# Designing a minibinder for peptide methionine sulfoxide reductase

The target is peptide methionine sulfoxide reductase from Flavobacteriaceae, possibly a single domain of it.

Target sequence: MMLPYLNSIPEGFCKGFYNKTPYRITKQIFNKGKSGKIFAEASDGSDFISLNYYITKRGFLLKPCEMASEKVVHFLRNITLCNETLSRENHLQK

Starting binder: NEEGLSEKEKEKLRKKYLKRAEKLIKKLKKFEKKLKKEGIEGDKADDAELLLLMAQNAYYQIKKYLYTPKQAEKEVNSIYSDSEKLINN

Predicted structure:
């Protein structure tokens, strides 16, 4: 059930709110969409989220980077993305 | 941020694990072809698919400087170990 939360985050850069704190979020997609990375950093530097994910024929796998699975799951389920148009054209690394 | 490593040492380690990830990708692709040729499906084929994706993901993140040398080492060695177990069993 985590795939819809993952898919709600656009490729590239976006902003959102988690735990009443603004976060800068970057999603990078590899392998024709079958894997990727999400990195998110609180704007005040207090915290960050780092995870890899994989989409296989058997299903979806979420692999946190040196943090508890519960931390990244809670973030993904509870992030509220900002309604900004910048995320649609966020291709700074061309 | 790797304590005690010069930029030259960091680049040497990055290149080491980039090459190891590349070799791992080739090994896993060959293994997937073997499983397909033998008509093997199910958990073993699914595990091979996952390991290949993980190796490719690690390769790209190392190539794009998204991993520290320690992160590259840990991830690539973990995938290598799991791949050895899968291929040799």
């Amino acid at each position: 059930m985590m795939l819809p939360y993952l898919n709600s985050i656009p490729e590239g850069f976006c902003k959102g709110f988690y735990n009443k704190t603004p976060y800068r979020i970057t999603k990078q997609i590899f392998n024709k969409g079958k894997s990727g990375k999400i990195f998110a950093e609180a704007s005040d530097g207090s915290d960050f989220i780092s995870l890899n994910y994989y989409i296989t024929k058997r299903g979806f796998l979420l692999k946190p980077c040196e943090m508890a699975s519960e931390k990244v799951v809670h973030f993904l389920r509870n992030i509220t993305l900002c309604n900004e148009t910048l995320s649609r054209e966020n291709h700074l690394q061309k | 941020n790797e304590e005690g490593l010069s930029e030259k040492e960091k680049e040497k380690l990055r290149k080491k694990y980039l090459k190891r990830a590349e070799k791992l990708i080739k090994k896993l692709k060959k293994f997937e072809k073997k499983l397909k040729k033998e008509g093997i499906e199910g958990d073993k084929a699914d595990d091979a698919e996952l390991l290949l994706l993980m190796a490719q993901n690690a390769y790209y993140q190392i190539k794009k400087y998204l991993y520290t040398p320690k992160q590259a080492e840990k991830e690539v060695n973990s995938i290598y170990s799991d791949s050895e177990k899968l291929i040799n069993n």

All structures and binding outcomes here are computed predictions, not measurements.

## Candidate 1: N57R/L66F

With N57R/L66F, predicted binding is greatly diminished relative to the starting design, our initial baseline. Binder N57, in helix 2, hydrogen-bonds to target S35 and rests against Y54, while the binder's loop residue L66 meets target Q28. The variant has no reliable pose, so we cannot tell which larger side chain is responsible.

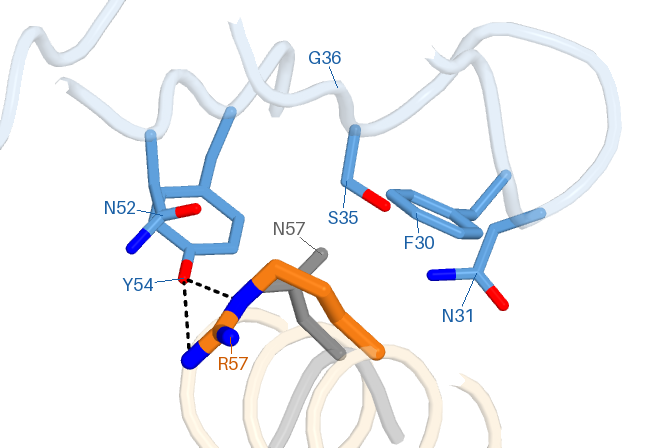
N57R near target F30, S35 and Y54, with the old side chain gray, the new one orange and target residues blue. Here and below, any dashes link polar atoms that lie close in one sampled model; the text counts only contacts that most of the models share.

## Candidate 2: E49P/L50F

Placed in the baseline, E49P/L50F is predicted to be highly unfavorable to binding. In helix 2, binder E49 hydrogen-bonds to the backbone of target K57, and binder L50 lies against target Y54, T56 and L61. No dependable pose emerges. Proline may disrupt the helix, although the pair confounds the explanation.

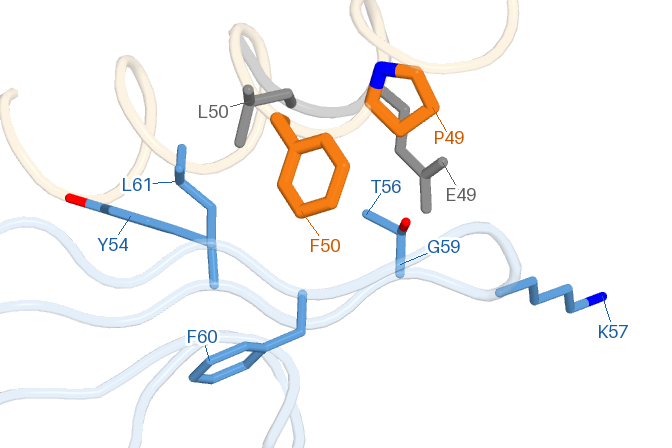
E49P/L50F near target Y54, T56, K57 and L61.

## Candidate 3: N57A

The N57A variant is expected to bind less strongly than the baseline. Alanine gives up the hydrogen bond to target S35 and only grazes the surrounding residues. This position probably needs both reach and a polar group.

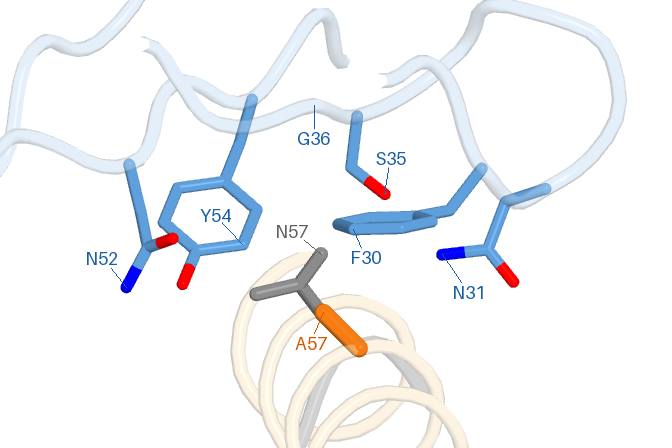
N57A near target F30, N31, S35 and Y54.

## Candidate 4: E2D/N57H

E2D/N57H against the baseline is a predicted tie, so it is not retained. Binder position 2 stays off the interface. Binder H57 hydrogen-bonds to target S35 and N52 and packs against F30, G36 and Y54, but binder Q61 loses its own bond to N52. That exchange may cancel any benefit.

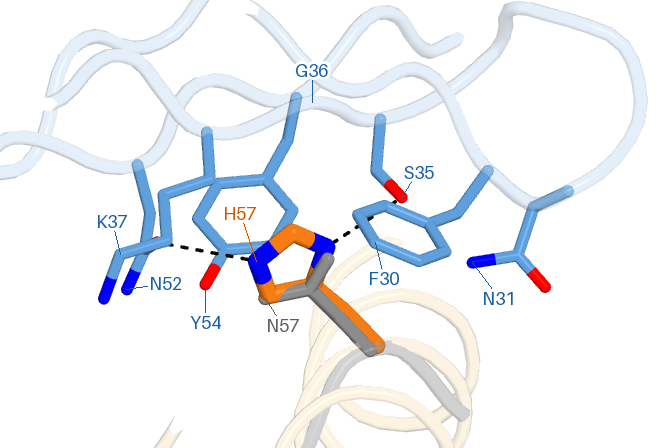
N57H near target F30, S35, G36, N52 and Y54.

## Candidate 5: E49L

The computed binding outcome for E49L is a loss. Leucine keeps none of glutamate's contacts with target T56 and K57, and binder L50 also parts from T56. A hydrocarbon side chain cannot accept a hydrogen bond from the target backbone, which plausibly explains the cost.

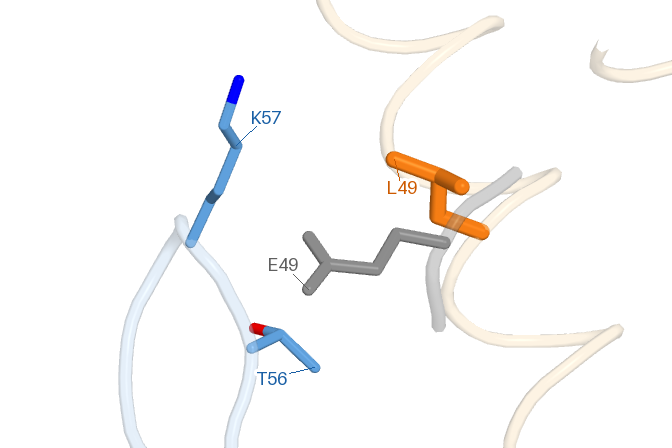
E49L near target T56 and K57.

## Candidate 6: E49S/L53Y

Applied to the baseline, E49S/L53Y strongly disfavors predicted binding, and the pose changes. Binder S49 loses the bond to target K57 and merely brushes N31. In helix 2, binder L53 met target N31 and K34; tyrosine instead meets F30, N31, S35 and Y54. The lost anchor, the bulky ring or both could drive the shift.

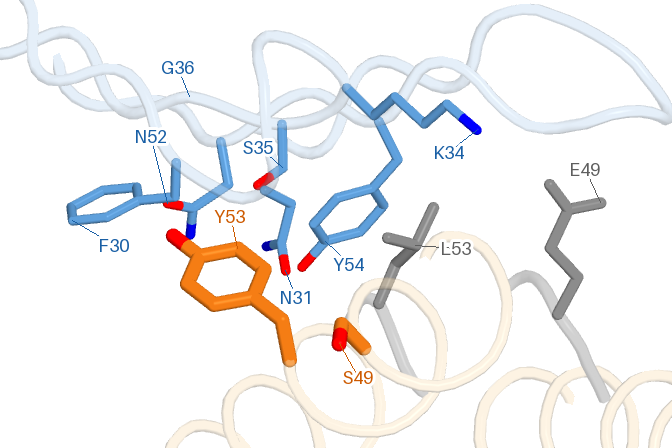
E49S/L53Y near target F30, N31, K34, S35 and Y54.

## Candidate 7: N57H/Q71Y

In the presence of N57H/Q71Y, modelled binding is enhanced, and this becomes the baseline. Binder H57 again bonds to target S35 and N52, with binder Q61 losing its N52 bond. In helix 3, binder Q71 had no stable contact, whereas tyrosine reaches target C65 and E66. Since histidine only tied in candidate 4, this added surface may matter, though Q71Y is never tested alone.

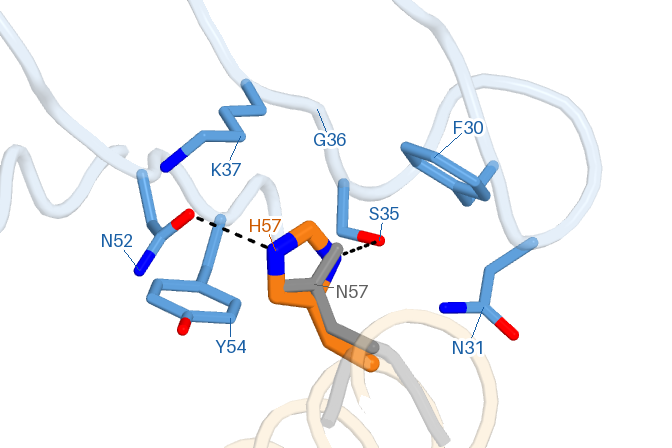
N57H near target F30, S35, G36, N52 and Y54.

## Candidate 8: L50F/Y60M

The model finds L50F/Y60M unfavorable to binding. Binder F50 extends to target G59 and F60, but binder D43 and D47 lose their salt bridges to target R58, and binder E49 loses its bond to target K57. Further along helix 2, methionine scarcely reaches target F30, which binder Y60 covered. The extra packing apparently does not repay these losses.

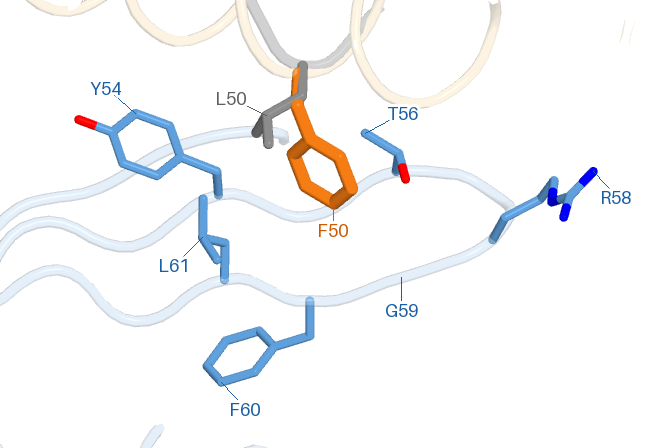
L50F near target Y54, T56, R58, G59, F60 and L61.

## Candidate 9: L53F/H57L

The L53F/H57L variant is predicted to bind more weakly than the baseline. Binder L57 still touches target F30, N52 and Y54 but cannot make histidine's hydrogen bonds, and binder F53 loses contact with target S35. Binder E49's bond to target K57 also goes. New hydrogen bonds from binder Y60 and Q61 seem insufficient compensation.

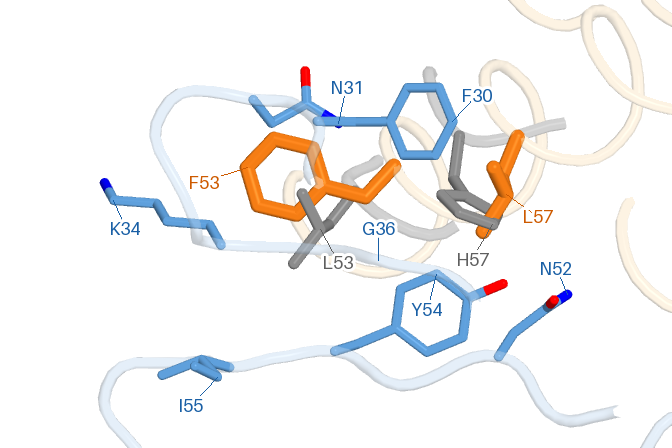
L53F/H57L near target F30, N31, K34, N52 and Y54.

## Candidate 10: D46Y/L50F

Comparing D46Y/L50F with the baseline, the predicted advantage goes to the baseline by a wide margin. Binder Y46, in helix 2, lies against target R58 as aspartate did. The R58 salt bridges and the bond to target K57 vanish, just as in candidate 8. The shared F50 may be prying the binder from this target loop.

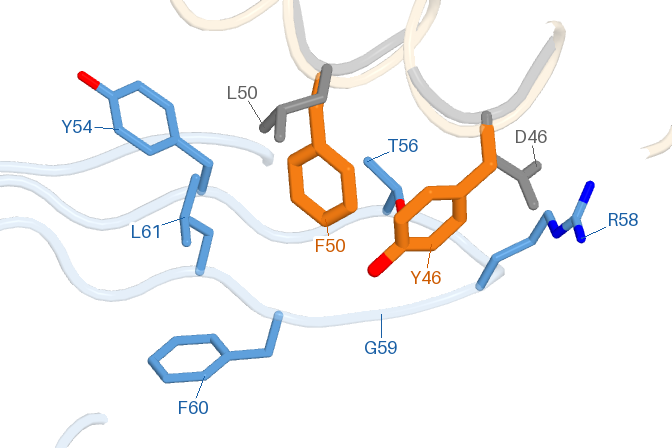
D46Y/L50F near target Y54, T56, R58, F60 and L61.

## Candidate 11: D47E/Q56L

Relative to the baseline, D47E/Q56L yields a loss in computed binding. Binder E47 keeps the charge but loses the salt bridge to target R58, although binder D46 forms one instead. Binder position 56, also in helix 2, only skims target N31 either way. Side-chain length may therefore matter at position 47.

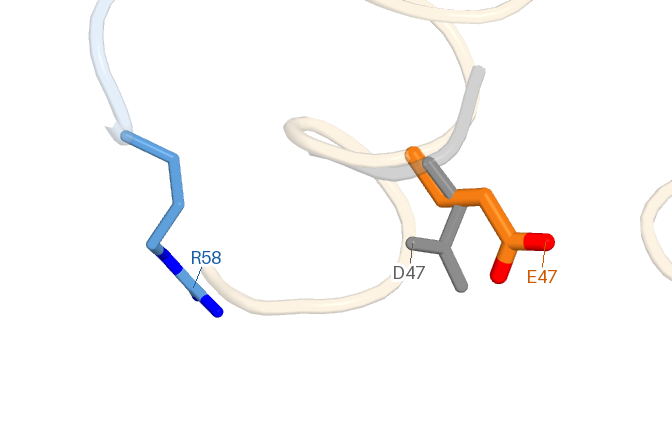
D47E near target R58.

## Candidate 12: E49K/L53I

E49K/L53I heavily disfavors binding in the prediction. Binder K49 makes no lasting contact, perhaps repelled by target K57 and R58. Binder I53 keeps target K34 and bonds to N31 through its own backbone, but leaves S35 and Y54. Either change could contribute.

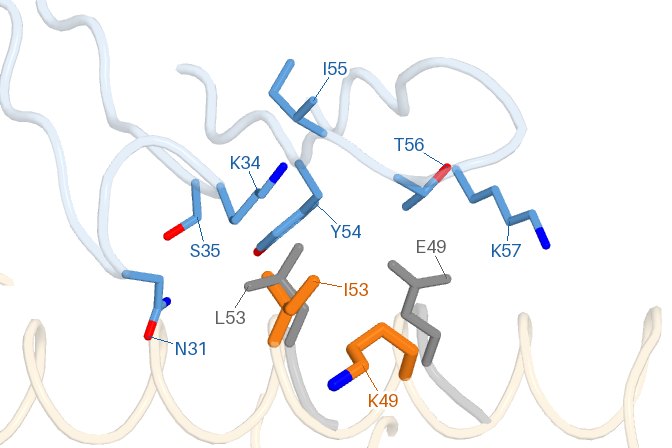
E49K/L53I near target N31, K34, Y54, T56 and K57.

## Candidate 13: L50D/K64L

With L50D/K64L, predicted binding is enhanced, and the pair is carried forward. Binder D50 gives up packing on target Y54 and L61 and hydrogen-bonds to the backbone of K57 and R58, while binder E49 releases its bond there. A small carboxylate suits backbone NH groups in a positively charged loop. Late in helix 2, binder L64 lays a nonpolar surface against target F30, where lysine had no persistent contact in the previous baseline. The credit cannot be divided.

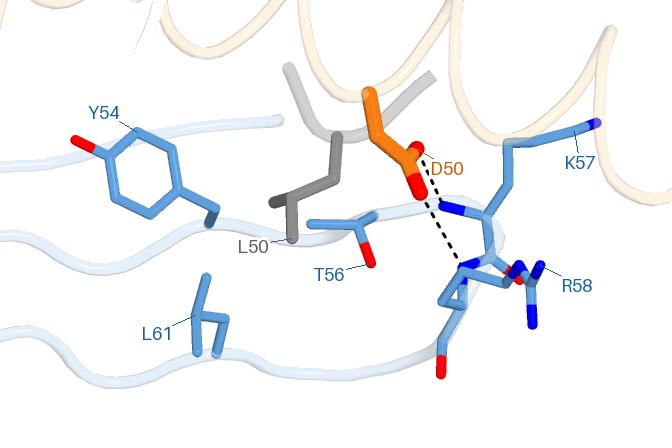
L50D near target Y54, T56, K57, R58 and L61.

## Candidate 14: D46P/L66Q

In the new baseline, D46P/L66Q is computed to be unfavorable to binding. Binder P46 still meets target K57, and binder Q66, like leucine, makes only glancing contact near target Q28 and K37. The contacts explain little; helix strain or the lost negative charge are possibilities.

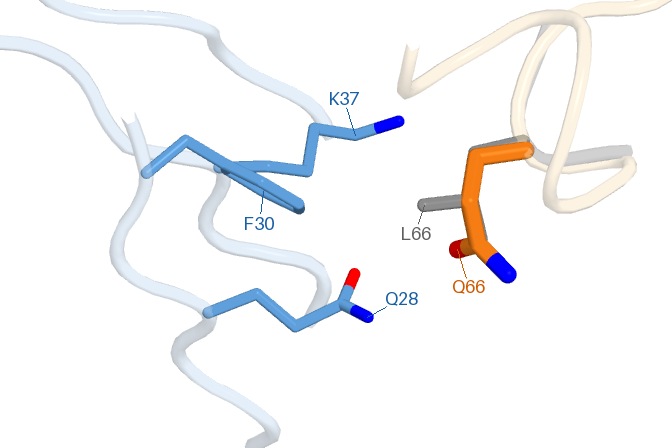
L66Q near target Q28, F30 and K37.

## Candidate 15: Y67W

The Y67W variant is expected to bind more strongly and becomes the baseline. In the binder's loop, tryptophan both hydrogen-bonds to and packs against target N52, as tyrosine did. The backbone of binder L66 also gains a bond to target K37. The larger ring may seat the loop better while retaining a hydrogen-bond donor.

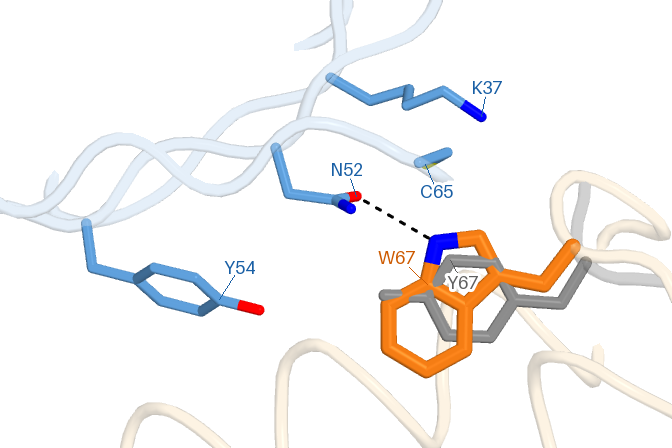
Y67W near target K37, N52, Y54 and C65.

## Candidate 16: D46P/L53K

For D46P/L53K, the computed advantage lies heavily with the baseline, and no trustworthy pose is found. Binder D46 had touched target K57, and binder L53 sat among target N31, K34, Y54 and T56. Lysine would bring like charge beside K34, possibly compounding the effect of a helix proline.

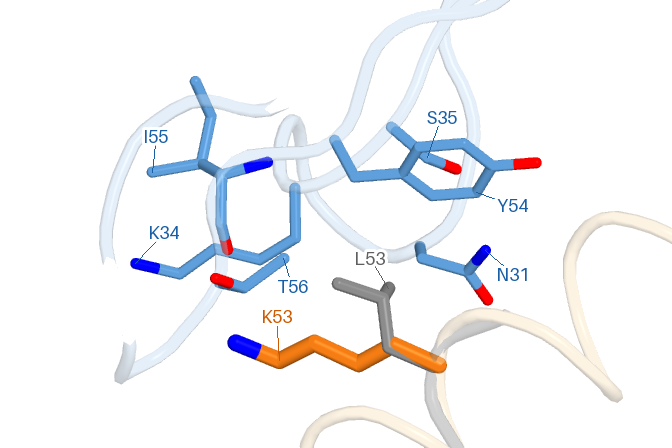
L53K laid onto the earlier design's pose, near target N31, K34, Y54 and T56.

## Candidate 17: L66H/E75S

The predicted outcome for L66H/E75S is a wash, and the baseline stands. Binder H66 hydrogen-bonds to target Q28 but loses the backbone bond to K37. In helix 3, binder S75 drops glutamate's salt bridge to target K63, while binder T68 gains a bond to target E66. These changes may balance.

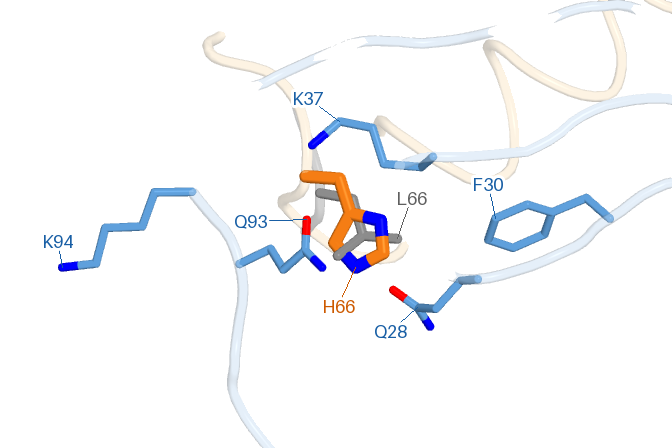
L66H near target Q28, F30 and K37.

## Candidate 18: Q56L

Q56L is binding-neutral in the model and is not kept. Both side chains hardly reach target N31. This points to D47E as the likelier cause of the loss in candidate 11, although the baseline has since changed.

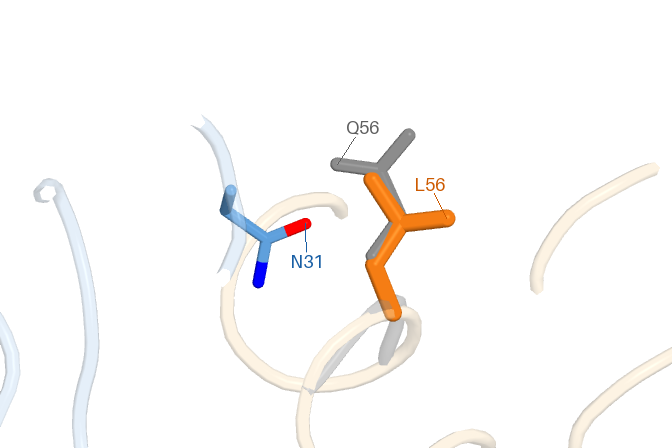
Q56L near target N31.

## Candidate 19: E75A

With E75A, predicted binding appears unaffected, so glutamate stays. Alanine removes the salt bridge to target K63 at no evident cost. The bridge may be worth little because water solvates both charges well.

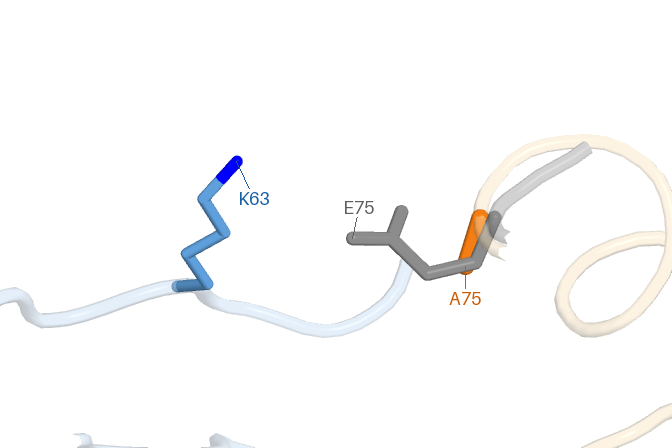
E75A near target K63.

## The final design

The best design is candidate 15, carrying L50D/N57H/K64L/Y67W/Q71Y. It has a confidently modelled interface and is predicted to bind far better than the start.

Final binder: NEEGLSEKEKEKLRKKYLKRAEKLIKKLKKFEKKLKKEGIEGDKADDAEDLLLMAQHAYYQIKLYLWTPKYAEKEVNSIYSDSEKLINN

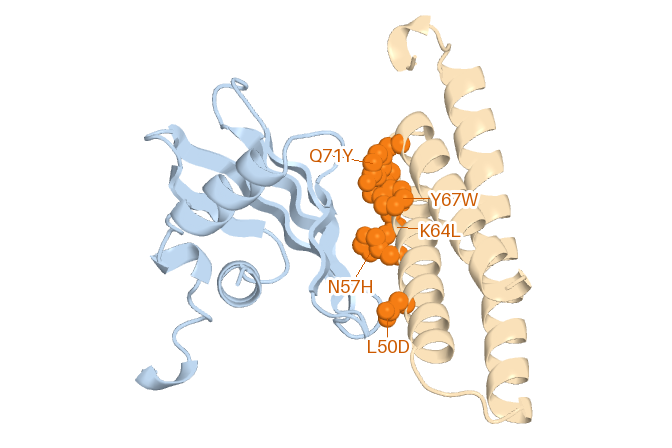
The final complex, with the target pale blue, the binder pale orange and side chains that differ from the start as orange spheres.

## What the target wants

The predictions favor acidic residues on helix 2 facing the target's T56–R58 loop: binder D47 for the R58 salt bridge, D50 for backbone hydrogen bonds, and E49 beside target K57. Against the target's strands, they favor leucine at binder position 53 and a polar side chain at 57, where histidine reaches target S35 and N52.

Nonpolar and aromatic surfaces complete the favored interface, with binder Y60 and L64 on target F30, W67 on target N52, and Y71 on target C65 and E66. Among the retained substitutions, only Y67W shows its benefit in isolation. Binder positions 56 and 75 appear tolerant.

The predictions disfavor proline in helix 2, phenylalanine at binder position 50, lengthening D47, replacing E49 or L53, and removing hydrogen bonding at 57. They also argue against positive charge facing target K34 or the K57–R58 loop. Most of these warnings come from paired substitutions, with E49L and N57A providing the direct evidence.